Interviewer: The target is RNA 2',3'-cyclic phosphodiesterase from Eubacteriales.

Target sequence: MQNLRLFIAIDVPDSLKNSLTELQRTIFADSSVKLVEQQNLHLTLKFLGETPGDKCPDIVQAMQQTVIGCPPFQLRLHGLGIFPTRGNPKVVWVGIGGARGKLITLQQNLEQNLAGFGFPVEGRKYSPHLTLGRLREPLNLNQLQTNIGRYREQEFGAWQVSAIKLMQSTLTKAGPIYKVLATIPLG

Starting minibinder: MKYDLKKAKNDPEKRAKLLDKLEDELINSPYPNIPAWEALDKALKKNGRKNITIKDLEAIEKGLN

Here is the predicted structure of the unmutated complex.
Amino acid sequence: MQNLRLFIAIDVPDSLKNSLTELQRTIFADSSVKLVEQQNLHLTLKFLGETPGDKCPDIVQAMQQTVIGCPPFQLRLHGLGIFPTRGNPKVVWVGIGGARGKLITLQQNLEQNLAGFGFPVEGRKYSPHLTLGRLREPLNLNQLQTNIGRYREQEFGAWQVSAIKLMQSTLTKAGPIYKVLATIPLG
Amino acid sequence: MKYDLKKAKNDPEKRAKLLDKLEDELINSPYPNIPAWEALDKALKKNGRKNITIKDLEAIEKGLN
């Protein structure tokens, strides 16, 4: 059985992806930044990595268990940030607000349900964020800090989370291609 | 270890592919993974993508945990 490169995510509506792409263009004016392509913008719940393809039914069952009793909830894209906040920045991201507590609970339940099928529970604290891009070389640090400050409290839109998705990543020379393998509605 | 680093020990092309996988995991990770990002940056500055070593890959993967 061939391994698949899998992760579980919450999709973001096309209208918000358009807004994020505009933000990317505004704050990353040079080619030294590896941007997450518009179609690839998402909120990760769990990165599974290399997984035997015959495990997909178990993963879907864990996802189905996770959404029981979890009605749709609203999230907001709020604020611009970087990792790390000191030294050489590596990643620029948009923060997650709204029903953030419901999101964290959903993610914790997903971890536990996946553990029932042999996927280890993550010990690190889940830190919801939406990655905009990777910084490959030093940007103009003054401009980067100015943009972070300008957008620190910016709202970039809200949406209702109505499903979680099992995603397959295929790495190509031109970047990753993501394919939806399953969509599990919240209920 | 999520990645089989031992099979790539004597294969530079496999090491480059593992680097791509580690970078993709970092981008898709729901965690900050600062030590892994620092190890990746250090490895690229020191060796470049074509000359990535097993030691570089081990340092990056260690930072993911």

Designer: All structures and binding outcomes here are computed predictions, not experimental measurements.

Interviewer: The first step is Lys21→Pro, in the binder's second helix. This lysine touches target Arg5 and Leu171 and forms a salt bridge with Glu50. What happens?

Designer: The prediction is about level, so the starting design remains the current lead. Proline keeps the backbone hydrogen bond to target Arg5 and the Leu171 contact, suggesting the salt bridge is dispensable.

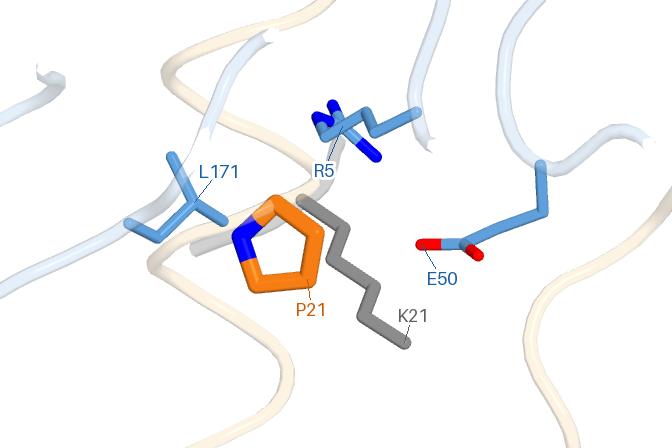
Lys21→Pro near Arg5, Glu50 and Leu171, with the old side chain gray, the new one orange and target residues blue. Only one of the repeated predictions is pictured each time, with dashes for its possible hydrogen bonds; some don't hold up in repeat predictions, and the text doesn't count them.

Interviewer: What about Glu25→Asp, where the glutamate rests against target Phe47?

Designer: It comes out behind. Aspartate still meets Phe47 and gains a salt bridge with target Arg5, but binder Tyr3 loses its hydrogen bond to that arginine. The shorter side chain may disturb the arrangement there.

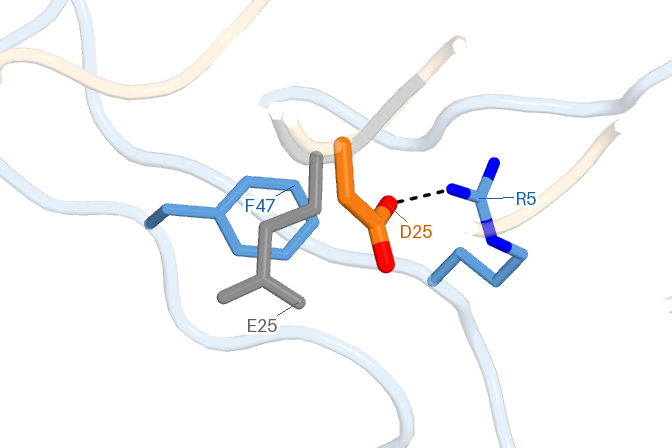
Glu25→Asp beside target Arg5 and Phe47.

Interviewer: And Lys21→Tyr + Glu25→Lys, at those same positions?

Designer: The pair falls far behind. Tyrosine lies against target Arg5, Phe47, Gly49 and Glu50 without the backbone hydrogen bond, while lysine stays on Phe47. Either the bulk or the positive charge near Arg5 could be responsible.

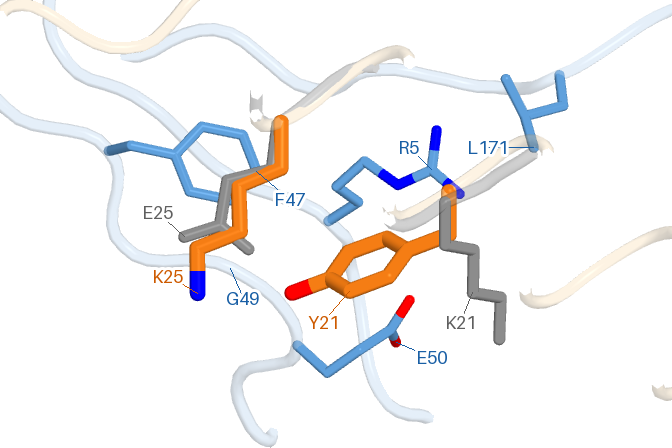
Lys21→Tyr + Glu25→Lys around target Arg5, Phe47 and Glu50.

Interviewer: Ser29→Val replaces a loop residue that only grazes target His129. How does it fare?

Designer: It trails in the prediction. Valine reaches target Phe47, but binder Ile34 loses target Phe83 and binder Trp37 loses target Arg134. A branched side chain may distort the loop.

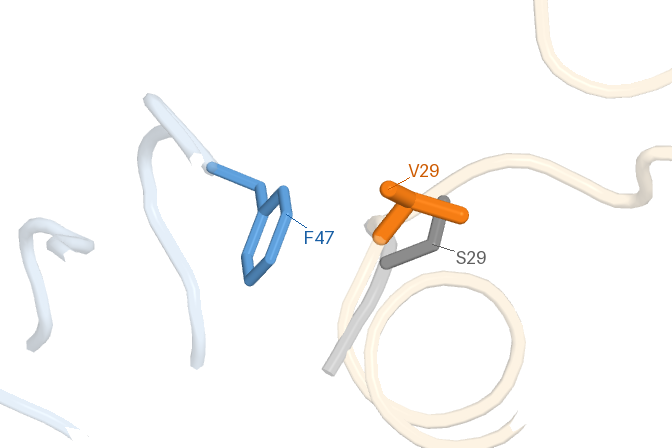
Ser29→Val beside target Phe47.

Interviewer: Take Ser29→Glu + Glu38→Asp. The glutamate being replaced, in the third helix, just brushes target Lys90.

Designer: That comes out far behind. No reliable binding arrangement emerges, so contacts cannot explain it.

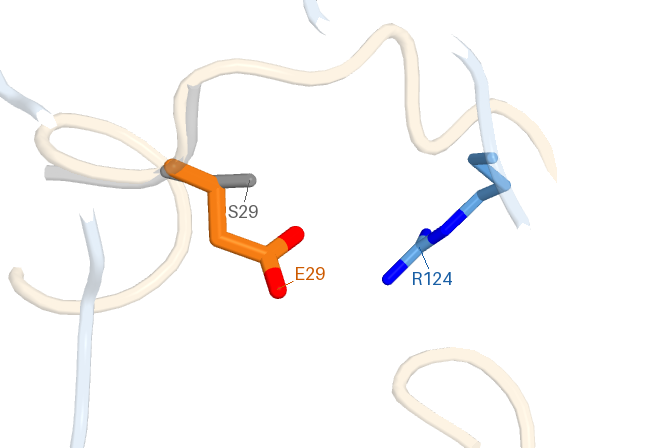
Ser29→Glu with target Arg124.

Interviewer: In the loop, Pro30 sits on target Thr44 and Tyr126, with a backbone bond to Ser127. Binder Tyr31 lies along target Glu122, Arg124, Lys125 and Tyr126. What does Pro30→Tyr + Tyr31→Asp do?

Designer: It lands far behind, and the model cannot place the binder with confidence. Losing proline's rigidity, tyrosine's broad surface or both may be the cause.

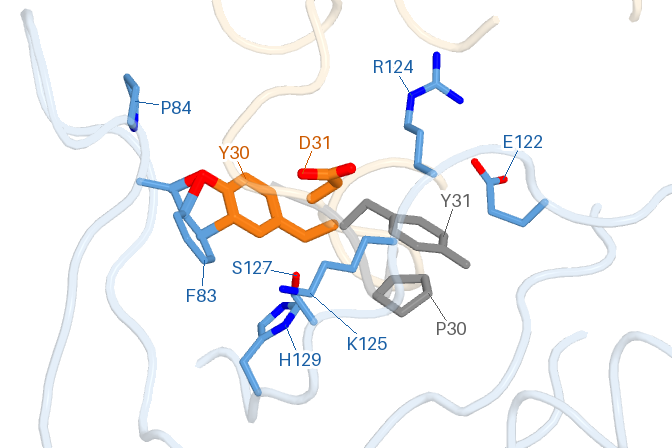
Pro30→Tyr + Tyr31→Asp near target Phe83, Arg124 and His129.

Interviewer: Loop residue Asn33 hydrogen-bonds to target Arg124. How about Asn33→Asp + Glu38→Met?

Designer: The prediction puts it behind. Aspartate makes a salt bridge with that arginine, and methionine hardly meets target Lys90. Removing an acid near the lysine might outweigh the gain, but the effects are not separated.

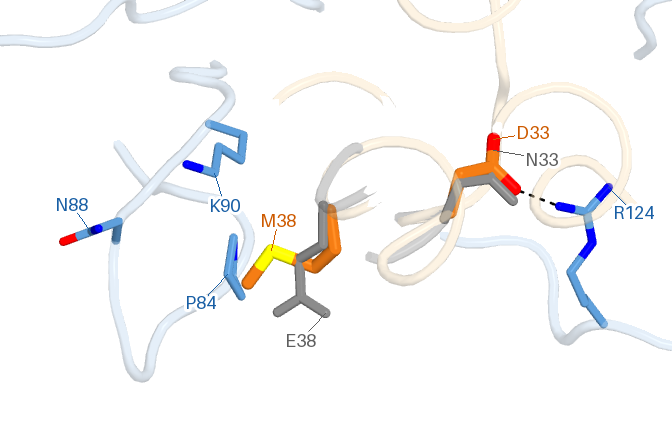
Asn33→Asp + Glu38→Met near target Lys90 and Arg124.

Interviewer: Next is Asp20→Gly + Asp24→Thr, in the second helix. Asp20 skims target Leu171. Asp24 packs there, pairs with target Arg5 and hydrogen-bonds to Ser169.

Designer: This comes out behind. Glycine has no lasting contact, and threonine only brushes target Arg134 and Leu171. The lost polar bonds are a likely cost, though glycine may also loosen the helix.

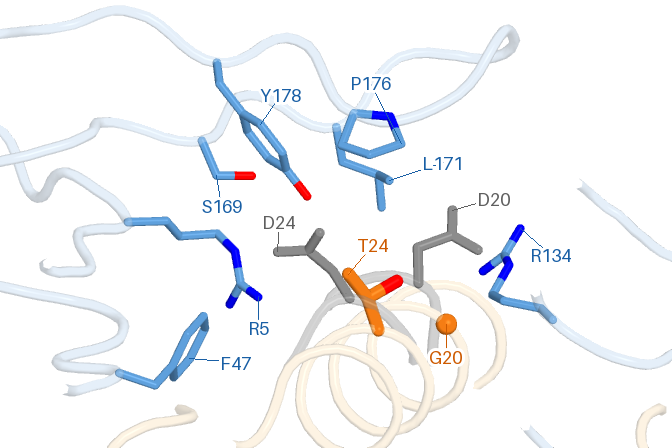
Asp20→Gly + Asp24→Thr near target Arg5, Ser169 and Leu171.

Interviewer: And Asp20→Val + Ile34→Met? The isoleucine, in the third helix, sits against target Phe83 and Pro84.

Designer: It finishes behind the current lead. Valine remains peripheral, while methionine keeps Pro84 but lets go of Phe83. Compact isoleucine may fit that hydrophobic patch better, although valine could share the blame.

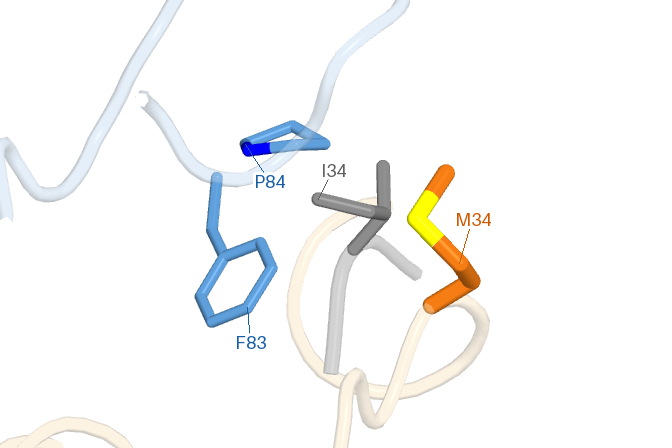
Ile34→Met beside target Phe83 and Pro84.

Interviewer: What of Asp24→Glu, at the position contacting target Arg5, Ser169 and Leu171?

Designer: It comes out ahead in the prediction and becomes the current lead. Glutamate retains those partners and also reaches target Pro176, while binder Asn28 trades a hydrogen bond to target Tyr178 for one to Thr44. The extra methylene probably adds packing without sacrificing the charge pair.

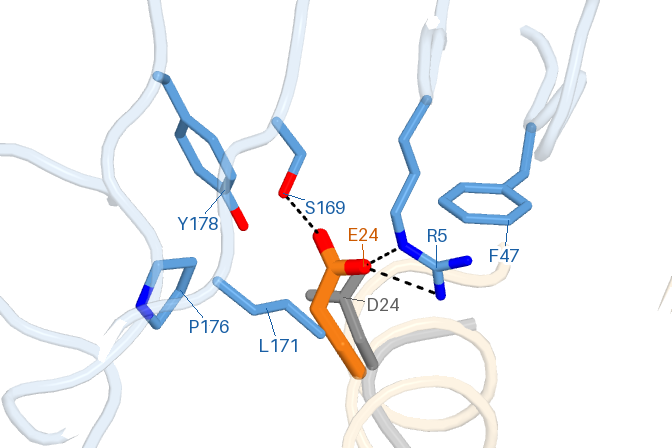
Asp24→Glu among target Arg5, Ser169, Leu171 and Pro176.

Interviewer: On that background comes Glu25→Gln + Asn33→Ser. The old residues contact target Phe47 and Arg124, respectively.

Designer: Together they drop far behind. Glutamine stays on Phe47, but serine loses the hydrogen bond to Arg124, and binder Asn28 loses its contact with target Phe7. Serine may be too short, though this pair alone cannot establish that.

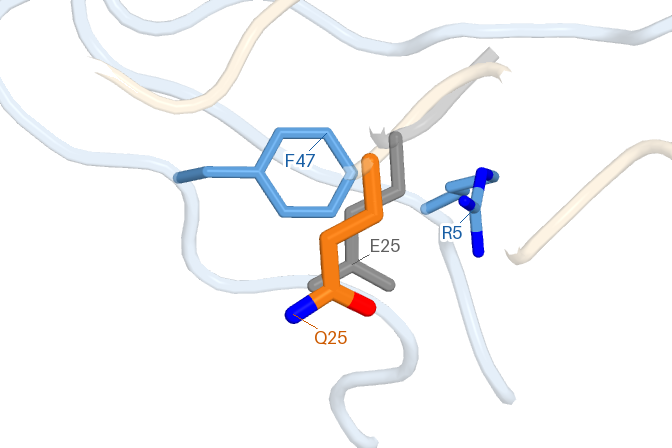
Glu25→Gln beside target Arg5 and Phe47.

Interviewer: Glu23, in the second helix, forms a salt bridge with target Arg134. What follows from Glu23→Leu + Ile34→Trp, which also alters the contact with target Phe83 and Pro84?

Designer: The design comes out far behind. The binder docks differently, with leucine making no stable contact and tryptophan against target Phe83, Trp93 and His129. Lost charge pairing or excess bulk could drive the move.

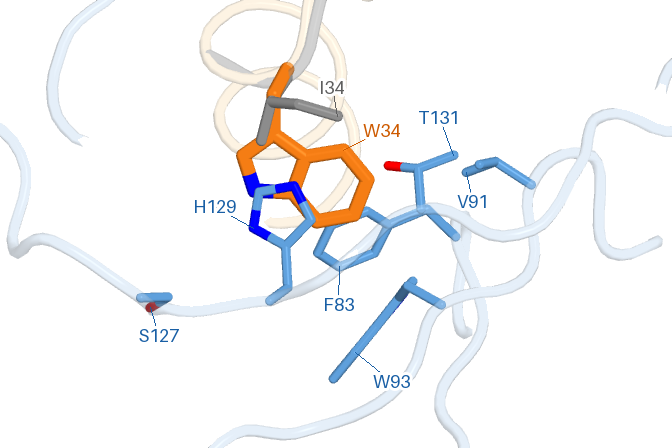
Ile34→Trp near target Phe83, Trp93 and His129, with the earlier binder superimposed.

Interviewer: Consider Glu23→Trp + Glu24→Asn, replacing the partners of target Arg134 and Arg5.

Designer: The prediction leaves it far behind. The binder shifts, tryptophan settles on target Arg136, and asparagine scarcely reaches Leu171. Both salt bridges are gone, which suggests these acids help hold the helix in place.

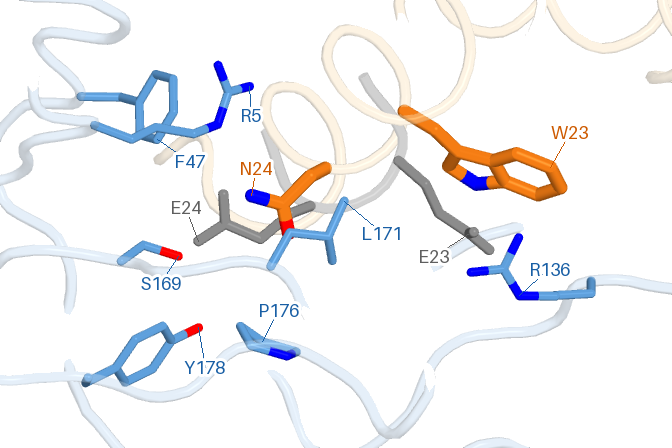
Glu23→Trp + Glu24→Asn near target Arg5, Arg136 and Leu171.

Interviewer: How does Lys21→Ala + Glu25→Gln compare? The lysine contacts target Arg5, Glu50 and Leu171, and the glutamate contacts Phe47.

Designer: It comes out ahead and is carried forward as the current lead. Alanine keeps only the backbone bond to target Arg5, and glutamine still rests on Phe47. No contact is gained, so the reason is unclear. Alanine may favor the helix or relieve repulsion from Arg5, but neither replacement can be credited alone. Glutamine's tolerance here makes serine the likelier problem in the earlier pair.

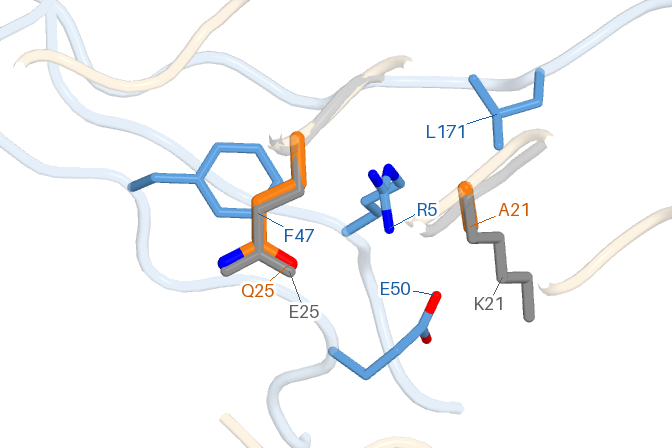
Lys21→Ala + Glu25→Gln around target Arg5, Phe47 and Glu50.

Interviewer: Loop residue Pro32 rests on target Phe83. What about Pro32→Asp?

Designer: That ends up far behind. The binder shifts, aspartate only skims target Phe83 and its neighbors, and binder Asn28 loses target Phe7 and His42. A charge probably suits this hydrophobic spot poorly.

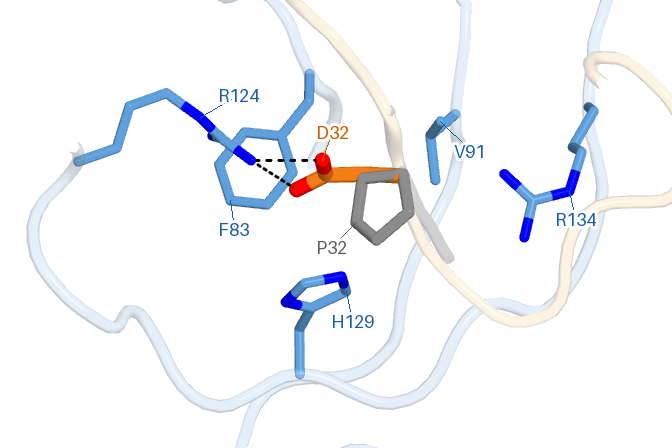
Pro32→Asp near target Phe83, Val91 and His129, with the earlier binder superimposed.

Interviewer: And Pro32→Leu, at that same contact with target Phe83?

Designer: It comes out behind, though less severely. Leucine keeps the contact, but neighboring loop residues pick up new partners and binder Asp41 loses its salt bridge to target Arg134. Proline likely supplies loop shape as well as a nonpolar surface.

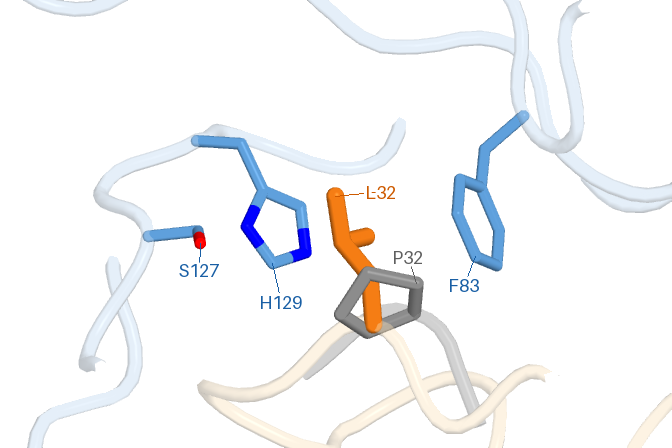
Pro32→Leu near target Phe83, Ser127 and His129.

Interviewer: Which design is best overall?

Designer: The one carrying Lys21→Ala + Asp24→Glu + Glu25→Gln. It comes out far ahead of the start, with a confidently predicted interface.

Final sequence: MKYDLKKAKNDPEKRAKLLDALEEQLINSPYPNIPAWEALDKALKKNGRKNITIKDLEAIEKGLN

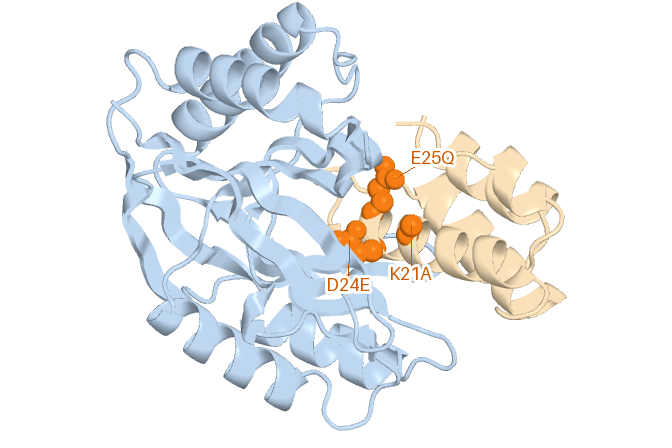
The whole final complex, with the target pale blue, the binder pale orange and the changed side chains as orange spheres.

Interviewer: What does this target want from a binder?

Designer: The predictions favor acids facing its basic residues: Glu24 reaching target Arg5 while packing against Leu171 and Pro176, Glu23 pairing with target Lys34 and Arg134, and Glu38 and Asp41 meeting target Lys90. They also favor Ala21 together with Gln25, which lies on target Phe47.

In the loop and just beyond, they favor keeping small Ser29, rigid Pro30 and Pro32, aromatic Tyr31, Asn33 bonding to target Arg124, and Ile34 on target Phe83 and Pro84. Binder Asn28 bonds to target His42 and Thr44, and binder Trp37 covers target Lys90, Val91 and Arg134, though neither is varied in these steps.

The predictions discourage removing the acids at binder positions 23 and 24, shortening position 25 to aspartate, enlarging position 29 or replacing Pro32. Bulky aromatics at 21 and 34 also look risky, although they appear only in paired replacements. An added salt bridge or hydrophobic contact is not enough when existing contacts give way.